Biochemist: What is the target, and where is the site?

Structural biologist: It is a four-helix bundle protein from Flavobacterium. The site is a mostly helical surface, with charged side chains surrounding hydrophobic patches.

Biochemist: The target sequence is: MKNSIVKDKSFVFAVRIVRLYQHISENKKEFILSKQLVRSGTSIGANICEALQAPSKKDFSNKMNISLKEAQETEYWLRLLFETNYLSEKEYQSVHSESIELIKILTSIIKTSRTNTD

The starting antibody Fv is: VH: EVQLVESGGGLVQPGGSLRLSCAASGFRLRKKDMNWVRQAPGKGLEWVGEIPRDSRRITTHYAESVKGRFTISRDDSKNSLYLQMNSLKTEDTAVYYCARFHPDTDLEGYTITDSAPWGQGTTVTVSS VL: DIVMTQTPLSLSVTPGQPASISCKSSQSLLDFLLVNYLNWVLQKPGQSPQRLIYEASNRDSGVPDRFSGSGSGTDFTLKISRVEAEDVGVYYCMQDLKPTTFGQGTKLEIK

Backbone model:
């Protein structure tokens, strides 16, 4: 259930990140930080999809941990874009809170994966 | 404790001026969009205006009913928000609230509801 | 300006029964991020307003789960599954896509 939820949420988030990238690059002519954002933000879901195909519990946990690191990087880029005035407060808080939620879910999935090592 | 406290309300004649203050405590106004909302006696809520967070390019937005007469300002060093009201009309009679609309979220993804307070309001009466 | 139209403007509900409030906007509240910038705000008697629902369907922390928001684009609904005495007050839908506007309010009373 958590795996299905995080897969769906990460895809919705990836779509939003792509649209944010298009907005910043096209309307604000920012192409460097926004490229970092789109790469990390879309990698969250990509690594979840790889984790769901993992042949072992160890490989699953490793891929989920990569996804978590991408979510943490994405949180950083969102904060930086906000502090440099590329995002309004409501835009930032909407996508940033979603990145926090993904970090929370991924952290929980990884913890559960570790505690089931009998 | 996160709080917003409005002050400066009172009785004023039509055509007069009044300045409302909103003091923030428990959080920094810096980097926050702030709003004024009013409520006429027995009526619903009406948005007055929004001053965006501190940035080089700031566009303050106003409701059509107050545009040109009201000015929102902020002093981040005093952690305060202001509403300058000029050319007041009887229809400006209301309770005026300052508010933060967008709360912070915690590391668990939950809204920190107390981080986006509304003040208790200050009453402005415009009457001959 | 985006006009917000609430129906009904007044509700009288027996405790324990459901309530439903509709809000229509004159234009879509879905932004380029695919977020509906629709909030529900409650003003209890003698109190300052407080937000209950943000982004159409997300409850703020501390809001009971008997409150639920739904809808997208121009049509939104707030539901209370079982009304309690503490739920009395005036409910506003509020858009903050830009610039912020409120619905007329819906007064909820217990009969």
């Amino acid at each position: 259930m958590k795996n299905s939820i995080v897969k769906d949420k990460s895809f919705v988030f990836a779509v939003r990140i792509v649209r944010l990238y298009q907005h910043i690059s096209e309307n604000k002519k920012e192409f460097i930080l926004s490229k970092q954002l789109v790469r990390s933000g879309t990698s969250i879901g990509a690594n979840i999809c790889e984790a769901l195909q993992a042949p072992s519990k160890k490989d699953f946990s490793n891929k989920m941990n990569i996804s978590l690191k991408e979510a943490q990087e994405t949180e950083y880029w969102l904060r930086l874009l906000f502090e440099t005035n590329y995002l309004s407060e409501k835009e930032y808080q909407s996508v940033h809170s979603e990145s926090i939620e993904l970090i929370k879910i991924l952290t929980s999935i990884i913890k559960t994966s570790r505690t089931n090592t009998d | 404790e996160v709080q917003l406290v409005e002050s400066g309300g009172g009785l004023v004649q039509p055509g007069g001026s009044l300045r409302l203050s909103c003091a923030a405590s428990g959080f920094r106004l810096r980097k926050k969009d702030m709003n004024w909302v009013r409520q006429a006696p027995g009526k619903g809520l009406e948005w007055v205006g929004e001053i965006p967070r501190d940035s080089r390019r700031i566009t303050t937005h106003y409701a059509e009913s107050v545009k040109g007469r009201f000015t929102i300002s902020r002093d981040d060093s005093k952690n305060s928000l202001y509403l300058q009201m000029n050319s007041l009309k009887t229809e400006d009679t209301a309770v005026y609230y300052c508010a933060r609309f967008h709360p912070d979220t915690d590391l668990e993804g939950y809204t920190i509801t107390d981080s986006a307070p509304w003040g208790q309001g200050t009453t402005v009466t415009v009457s001959s | 300006d985006i006009v917000m139209t609430q129906t009904p403007l007044s509700l009288s509900v027996t405790p324990g029964q459901p309530a439903s409030i509709s809000c229509k906007s004159s234009q879509s509240l879905l932004d380029f991020l695919l977020v509906n910038y629709l909030n529900w705000v409650l003003q209890k008697p003698g109190q300052s307003p407080q937000r209950l629902i943000y982004e159409a369907s997300n409850r703020d922390s501390g809001v009971p789960d008997r409150f639920s928001g739904s809808g997208s684009g121009t049509d939104f609904t707030l539901k209370i599954s079982r009304v309690e005495a503490e739920d009395v007050g005036v409910y506003y839908c509020m858009q903050d896509l830009k610039p912020t506007t409120f619905g007329q309010g819906t007064k909820l009373e217990i009969k």

How are the edits judged?

Structural biologist: Every effect comes from comparing modelled interfaces, so structures and outcomes are computed, not measured. Numbering runs sequentially along each chain. I call antibody residues heavy or light; the rest are the target's.

Biochemist: The first step is light V to K at position 35, in CDR-L1. Does it bind worse than the start?

Structural biologist: No, they're predicted to be comparable, so valine stays. Valine only grazes R16 and S94. Lysine packs against both, hydrogen-bonds to S94 and forms a salt bridge with E98, but repulsion from R16 may offset that.

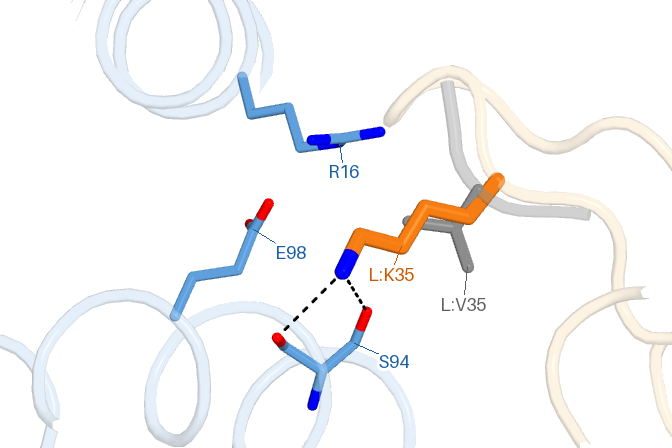
Light V to K at position 35, with the old side chain gray, the new one orange, and target R16, S94 and E98 blue. Each close-up shows one of several predicted models, with close polar atoms joined by dashes; some don't hold up in repeat predictions, and the text doesn't count them.

Biochemist: Would light L to I at position 33, in the same loop, make the binder better?

Structural biologist: Probably not; predicted binding looks unchanged, and leucine stays. Isoleucine loses a backbone hydrogen bond to R16 but still rests against L20 and E91, adding R19. Either hydrophobic shape seems to fit.

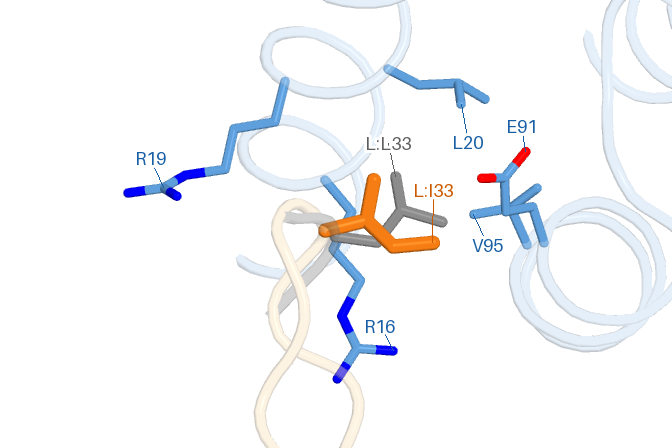
Light L to I at position 33, beside target R16, R19, L20 and E91.

Biochemist: Is binding lost with heavy R to G at position 56, in CDR-H2, and heavy L to Y at position 107, in CDR-H3?

Structural biologist: No, a gain is predicted, making this the best design so far. The local contacts don't explain it: before and after, heavy 56 has no lasting contact and heavy 107 only brushes I100. Elsewhere, heavy K32 replaces heavy R100 as E89's salt-bridge partner.

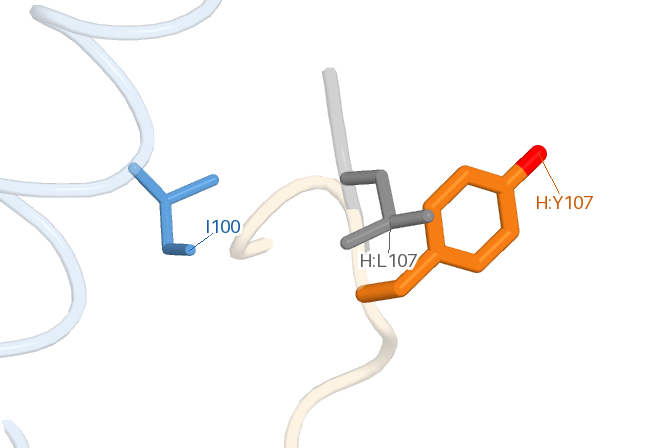
Heavy L to Y at position 107, near target I100.

Biochemist: Should we expect weaker binding from heavy K to N at position 32, heavy D to H at position 54 and light E to S at position 55?

Structural biologist: Yes, far weaker in the prediction, so none is kept. In CDR-H1, heavy 32 loses its salt bridge with E89. In CDR-L2, light 55 loses its packing and hydrogen bond with S94, while heavy 54 stops grazing N85. Any of these might contribute.

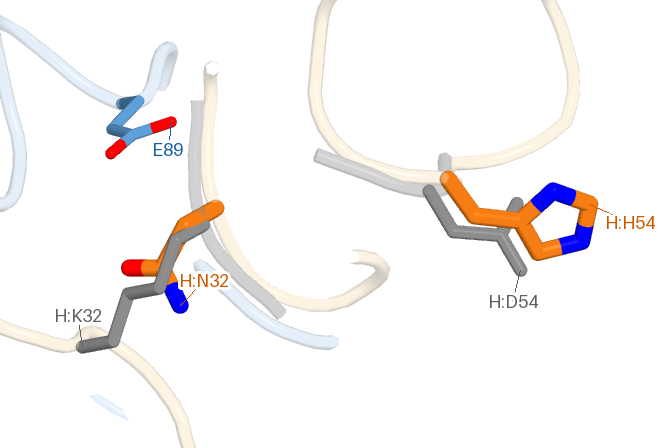
Heavy K to N at position 32 and D to H at position 54, with target E89 and the old binder overlaid on the new pose.

Biochemist: Does heavy G to Y at position 109, in CDR-H3, improve binding, or is it a liability?

Structural biologist: Neither; it's predicted to be neutral, so glycine stays. Glycine skims S97 and I100, and the much larger tyrosine finds no stable partner.

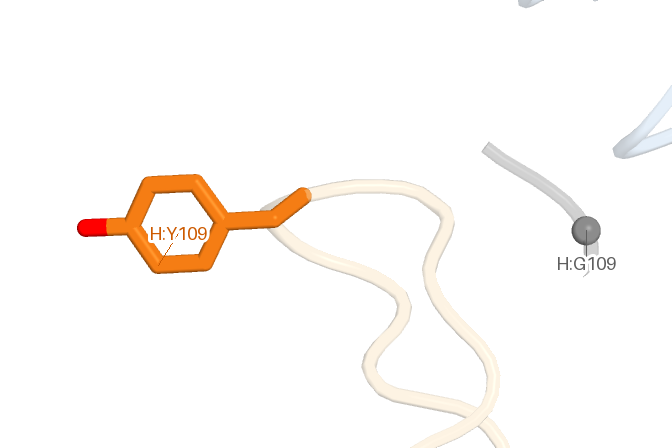
Heavy G to Y at position 109, with the old binder overlaid on the new pose and no target residue near enough to draw.

Biochemist: Tell me what light L to K at position 33 and light E to L at position 55 do to affinity.

Structural biologist: They lower predicted affinity sharply and are dropped. The variant can't be placed reliably, so its contacts are unknown. Possibly a charge is unwelcome where light L33 meets L20 and V95, and leucine's side chain cannot replace light E55's hydrogen bond to S94.

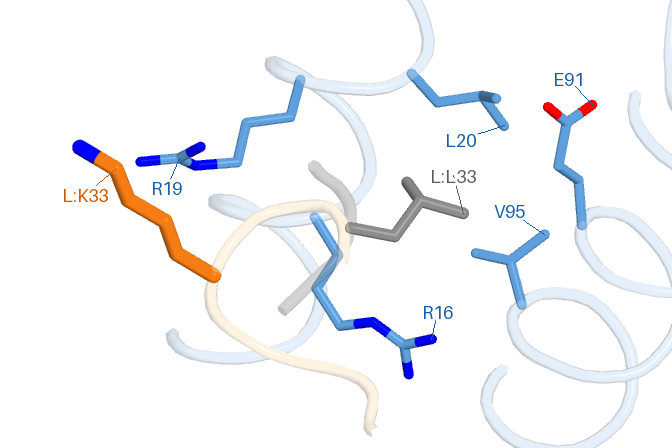
Light L to K at position 33, overlaid on the earlier design's pose, near target L20, E91 and V95.

Biochemist: Take heavy H to Q at position 102, heavy E to L at position 108 and light F to Q at position 32. Is that worse than the best design so far?

Structural biologist: Yes, it's predicted to be worse and is set aside. The CDR-H3 contacts change little: heavy 102 still meets E89 and K90, and heavy 108 stays peripheral. Light Q32 hydrogen-bonds to H23 but gives up the ring's packing against R19, L20 and E91, a plausible cost that this step doesn't isolate.

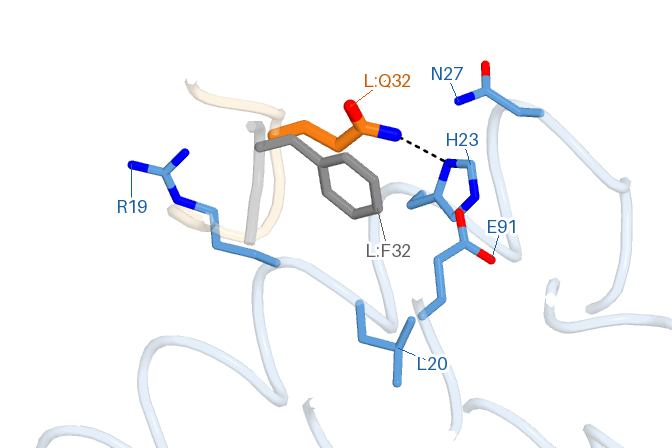
Light F to Q at position 32, among target R19, L20, H23 and E91.

Biochemist: Would light L to G at position 33, L to E at position 34 and V to W at position 35 make the binder better?

Structural biologist: Probably not; modelled binding looks far worse, so the loop stays as it is. Light 33 loses its packing against L20, E91 and V95, and light 34 against R19. Tryptophan settles against R16, S94 and V95 and hydrogen-bonds to E98, apparently without compensating.

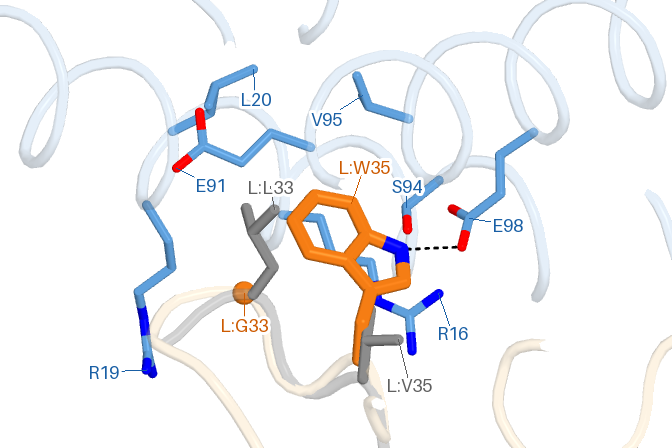
Light L to G at position 33 and V to W at position 35, with target R16, L20, S94, V95 and E98.

Biochemist: Is binding lost with light Y to W at position 37, in CDR-L1?

Structural biologist: No, it's predicted to improve, and the edit carries forward. Both rings lie against K90. The broader indole may cover more of lysine's hydrocarbon stem, though the contacts alone don't show why it helps.

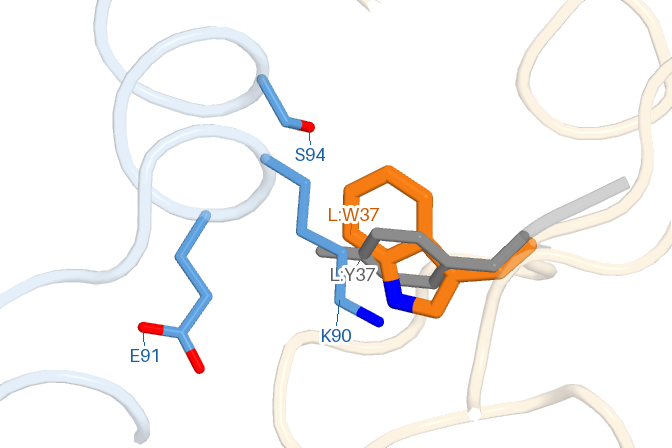
Light Y to W at position 37, beside target K90, E91 and S94.

Biochemist: In deciding what to keep, should we expect worse binding from heavy K to R at position 32, D to I at position 33 and R to G at position 57?

Structural biologist: Yes, worse binding is expected, so we keep none. Arginine turns a glancing contact with E89 into a salt bridge, isoleucine removes a negative charge beside E89 while retaining the backbone hydrogen bond, and heavy 57 has no lasting contact either way. That doesn't explain a decline, though heavy R53 does lose its hydrogen bond to L87's backbone.

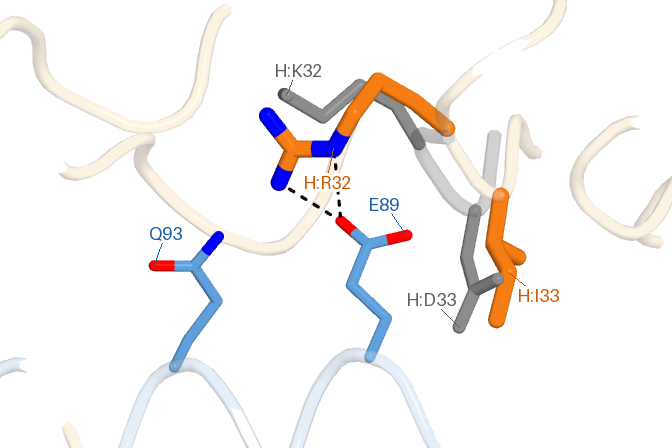
Heavy D to I at position 33 and K to R at position 32, near target E89 and Q93.

Biochemist: Does light L to S at position 33 improve binding, or is it a liability?

Structural biologist: It's a predicted liability, so leucine remains. Serine hydrogen-bonds to R16 but no longer packs against L20 and E91. Since isoleucine is tolerated, hydrophobic bulk seems to be what matters here.

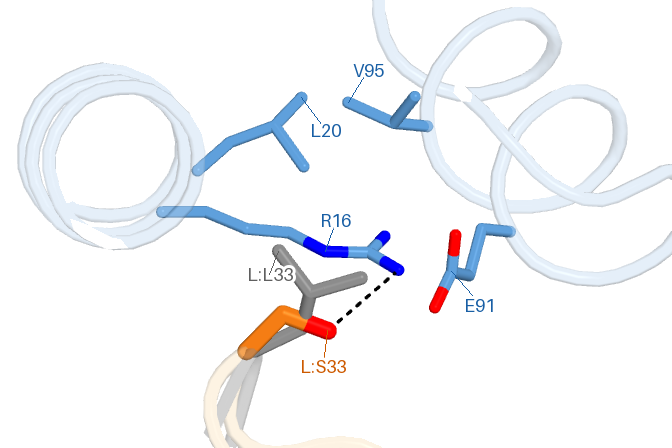
Light L to S at position 33, with target R16, L20, E91 and V95.

Biochemist: Tell me what happens to affinity with heavy R to Q at position 53, heavy Y to R at position 107 and light W to Y at position 37.

Structural biologist: Computed affinity falls, and the edits are discarded. In CDR-H2, heavy R53 hydrogen-bonds to N85 and the backbones of F82 and L87, whereas glutamine merely leans on F82. Heavy 107 still touches R79, now with a like charge, and light 37 undoes an earlier gain. Each could play a part.

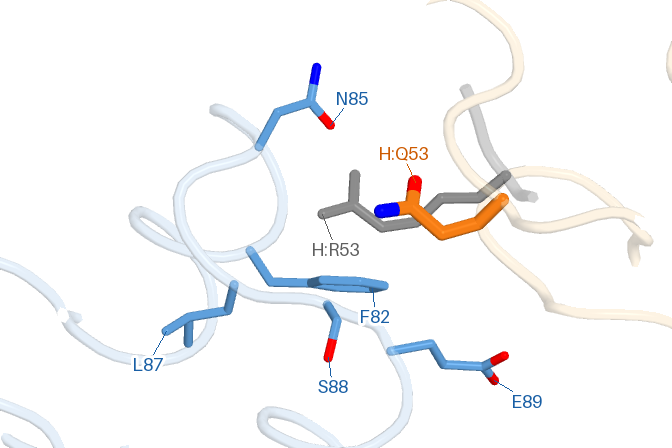
Heavy R to Q at position 53, beside target F82, N85 and L87.

Biochemist: Is heavy Y to A at position 107 worse at binding than the best design so far?

Structural biologist: No, the predictions are comparable, and tyrosine stays. Its ring lies against R79 in the current design, while alanine just brushes I100, so that packing appears dispensable.

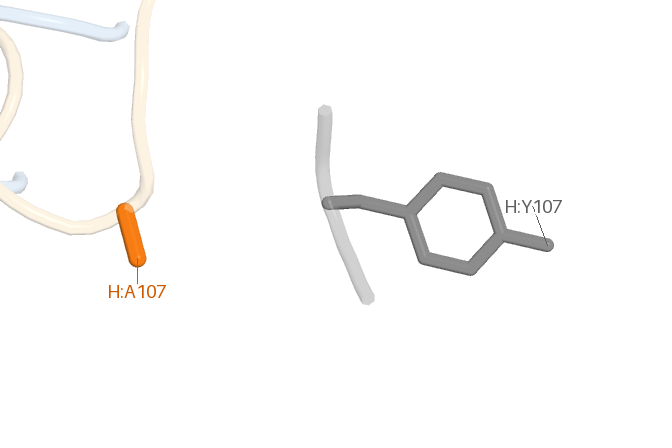
Heavy Y to A at position 107, with the old binder overlaid on the new pose and no target residue near enough to draw.

Biochemist: Would heavy I to V at position 112, light F to Y at position 32 and light L to Y at position 97 make the binder better?

Structural biologist: Probably, yes; predicted binding improves, and all are kept. Light Y32 preserves the ring's packing and adds a hydrogen bond to E91, presumably through its hydroxyl. Heavy 112, in CDR-H3, keeps I100 but leaves S97, and light 97, in CDR-L3, retains its backbone hydrogen bond to K90. No single edit can take the credit.

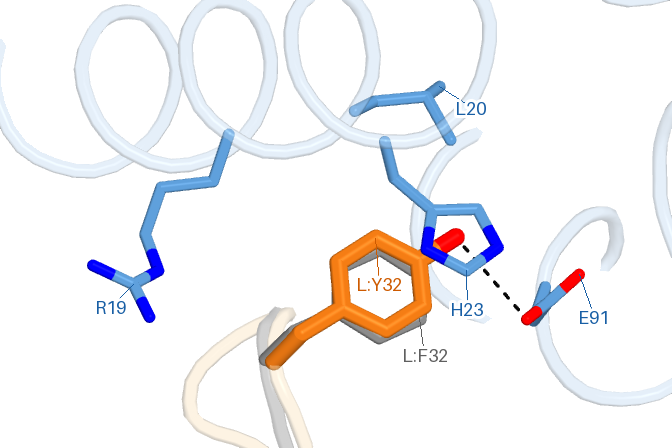
Light F to Y at position 32, among target R19, L20, H23 and E91.

Biochemist: Which design is best overall?

Structural biologist: That last one: VH: EVQLVESGGGLVQPGGSLRLSCAASGFRLRKKDMNWVRQAPGKGLEWVGEIPRDSGRITTHYAESVKGRFTISRDDSKNSLYLQMNSLKTEDTAVYYCARFHPDTDYEGYTVTDSAPWGQGTTVTVSS VL: DIVMTQTPLSLSVTPGQPASISCKSSQSLLDYLLVNWLNWVLQKPGQSPQRLIYEASNRDSGVPDRFSGSGSGTDFTLKISRVEAEDVGVYYCMQDYKPTTFGQGTKLEIK

It carries heavy G56, Y107 and V112 with light Y32, W37 and Y97. It is predicted to bind far better than the start, with a confidently modelled interface.

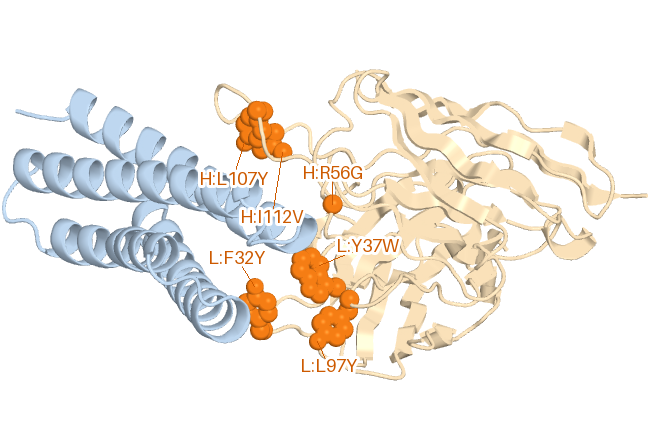
The final complex, with the target pale blue, the binder pale orange and side chains that differ from the start as orange spheres.

Biochemist: So what does this target want from a binder?

Structural biologist: The predictions favor close packing by CDR-L1. The clearest preferences are leucine or isoleucine at light 33, against L20 and E91, and tryptophan at light 37, against K90. Combined edits also suggest an aromatic ring at light 32, hydrogen-bonding glutamate at light 55 for S94, and arginine at heavy 53 for F82, N85 and L87. Heavy K31 pairs with E83, and heavy T105 and Y110 cover the helix from Q93 to K104, though no step varies them.

Avoid small or polar residues at light 33, and don't count on an added salt bridge, or extra bulk at heavy 107 or 109, to raise predicted affinity.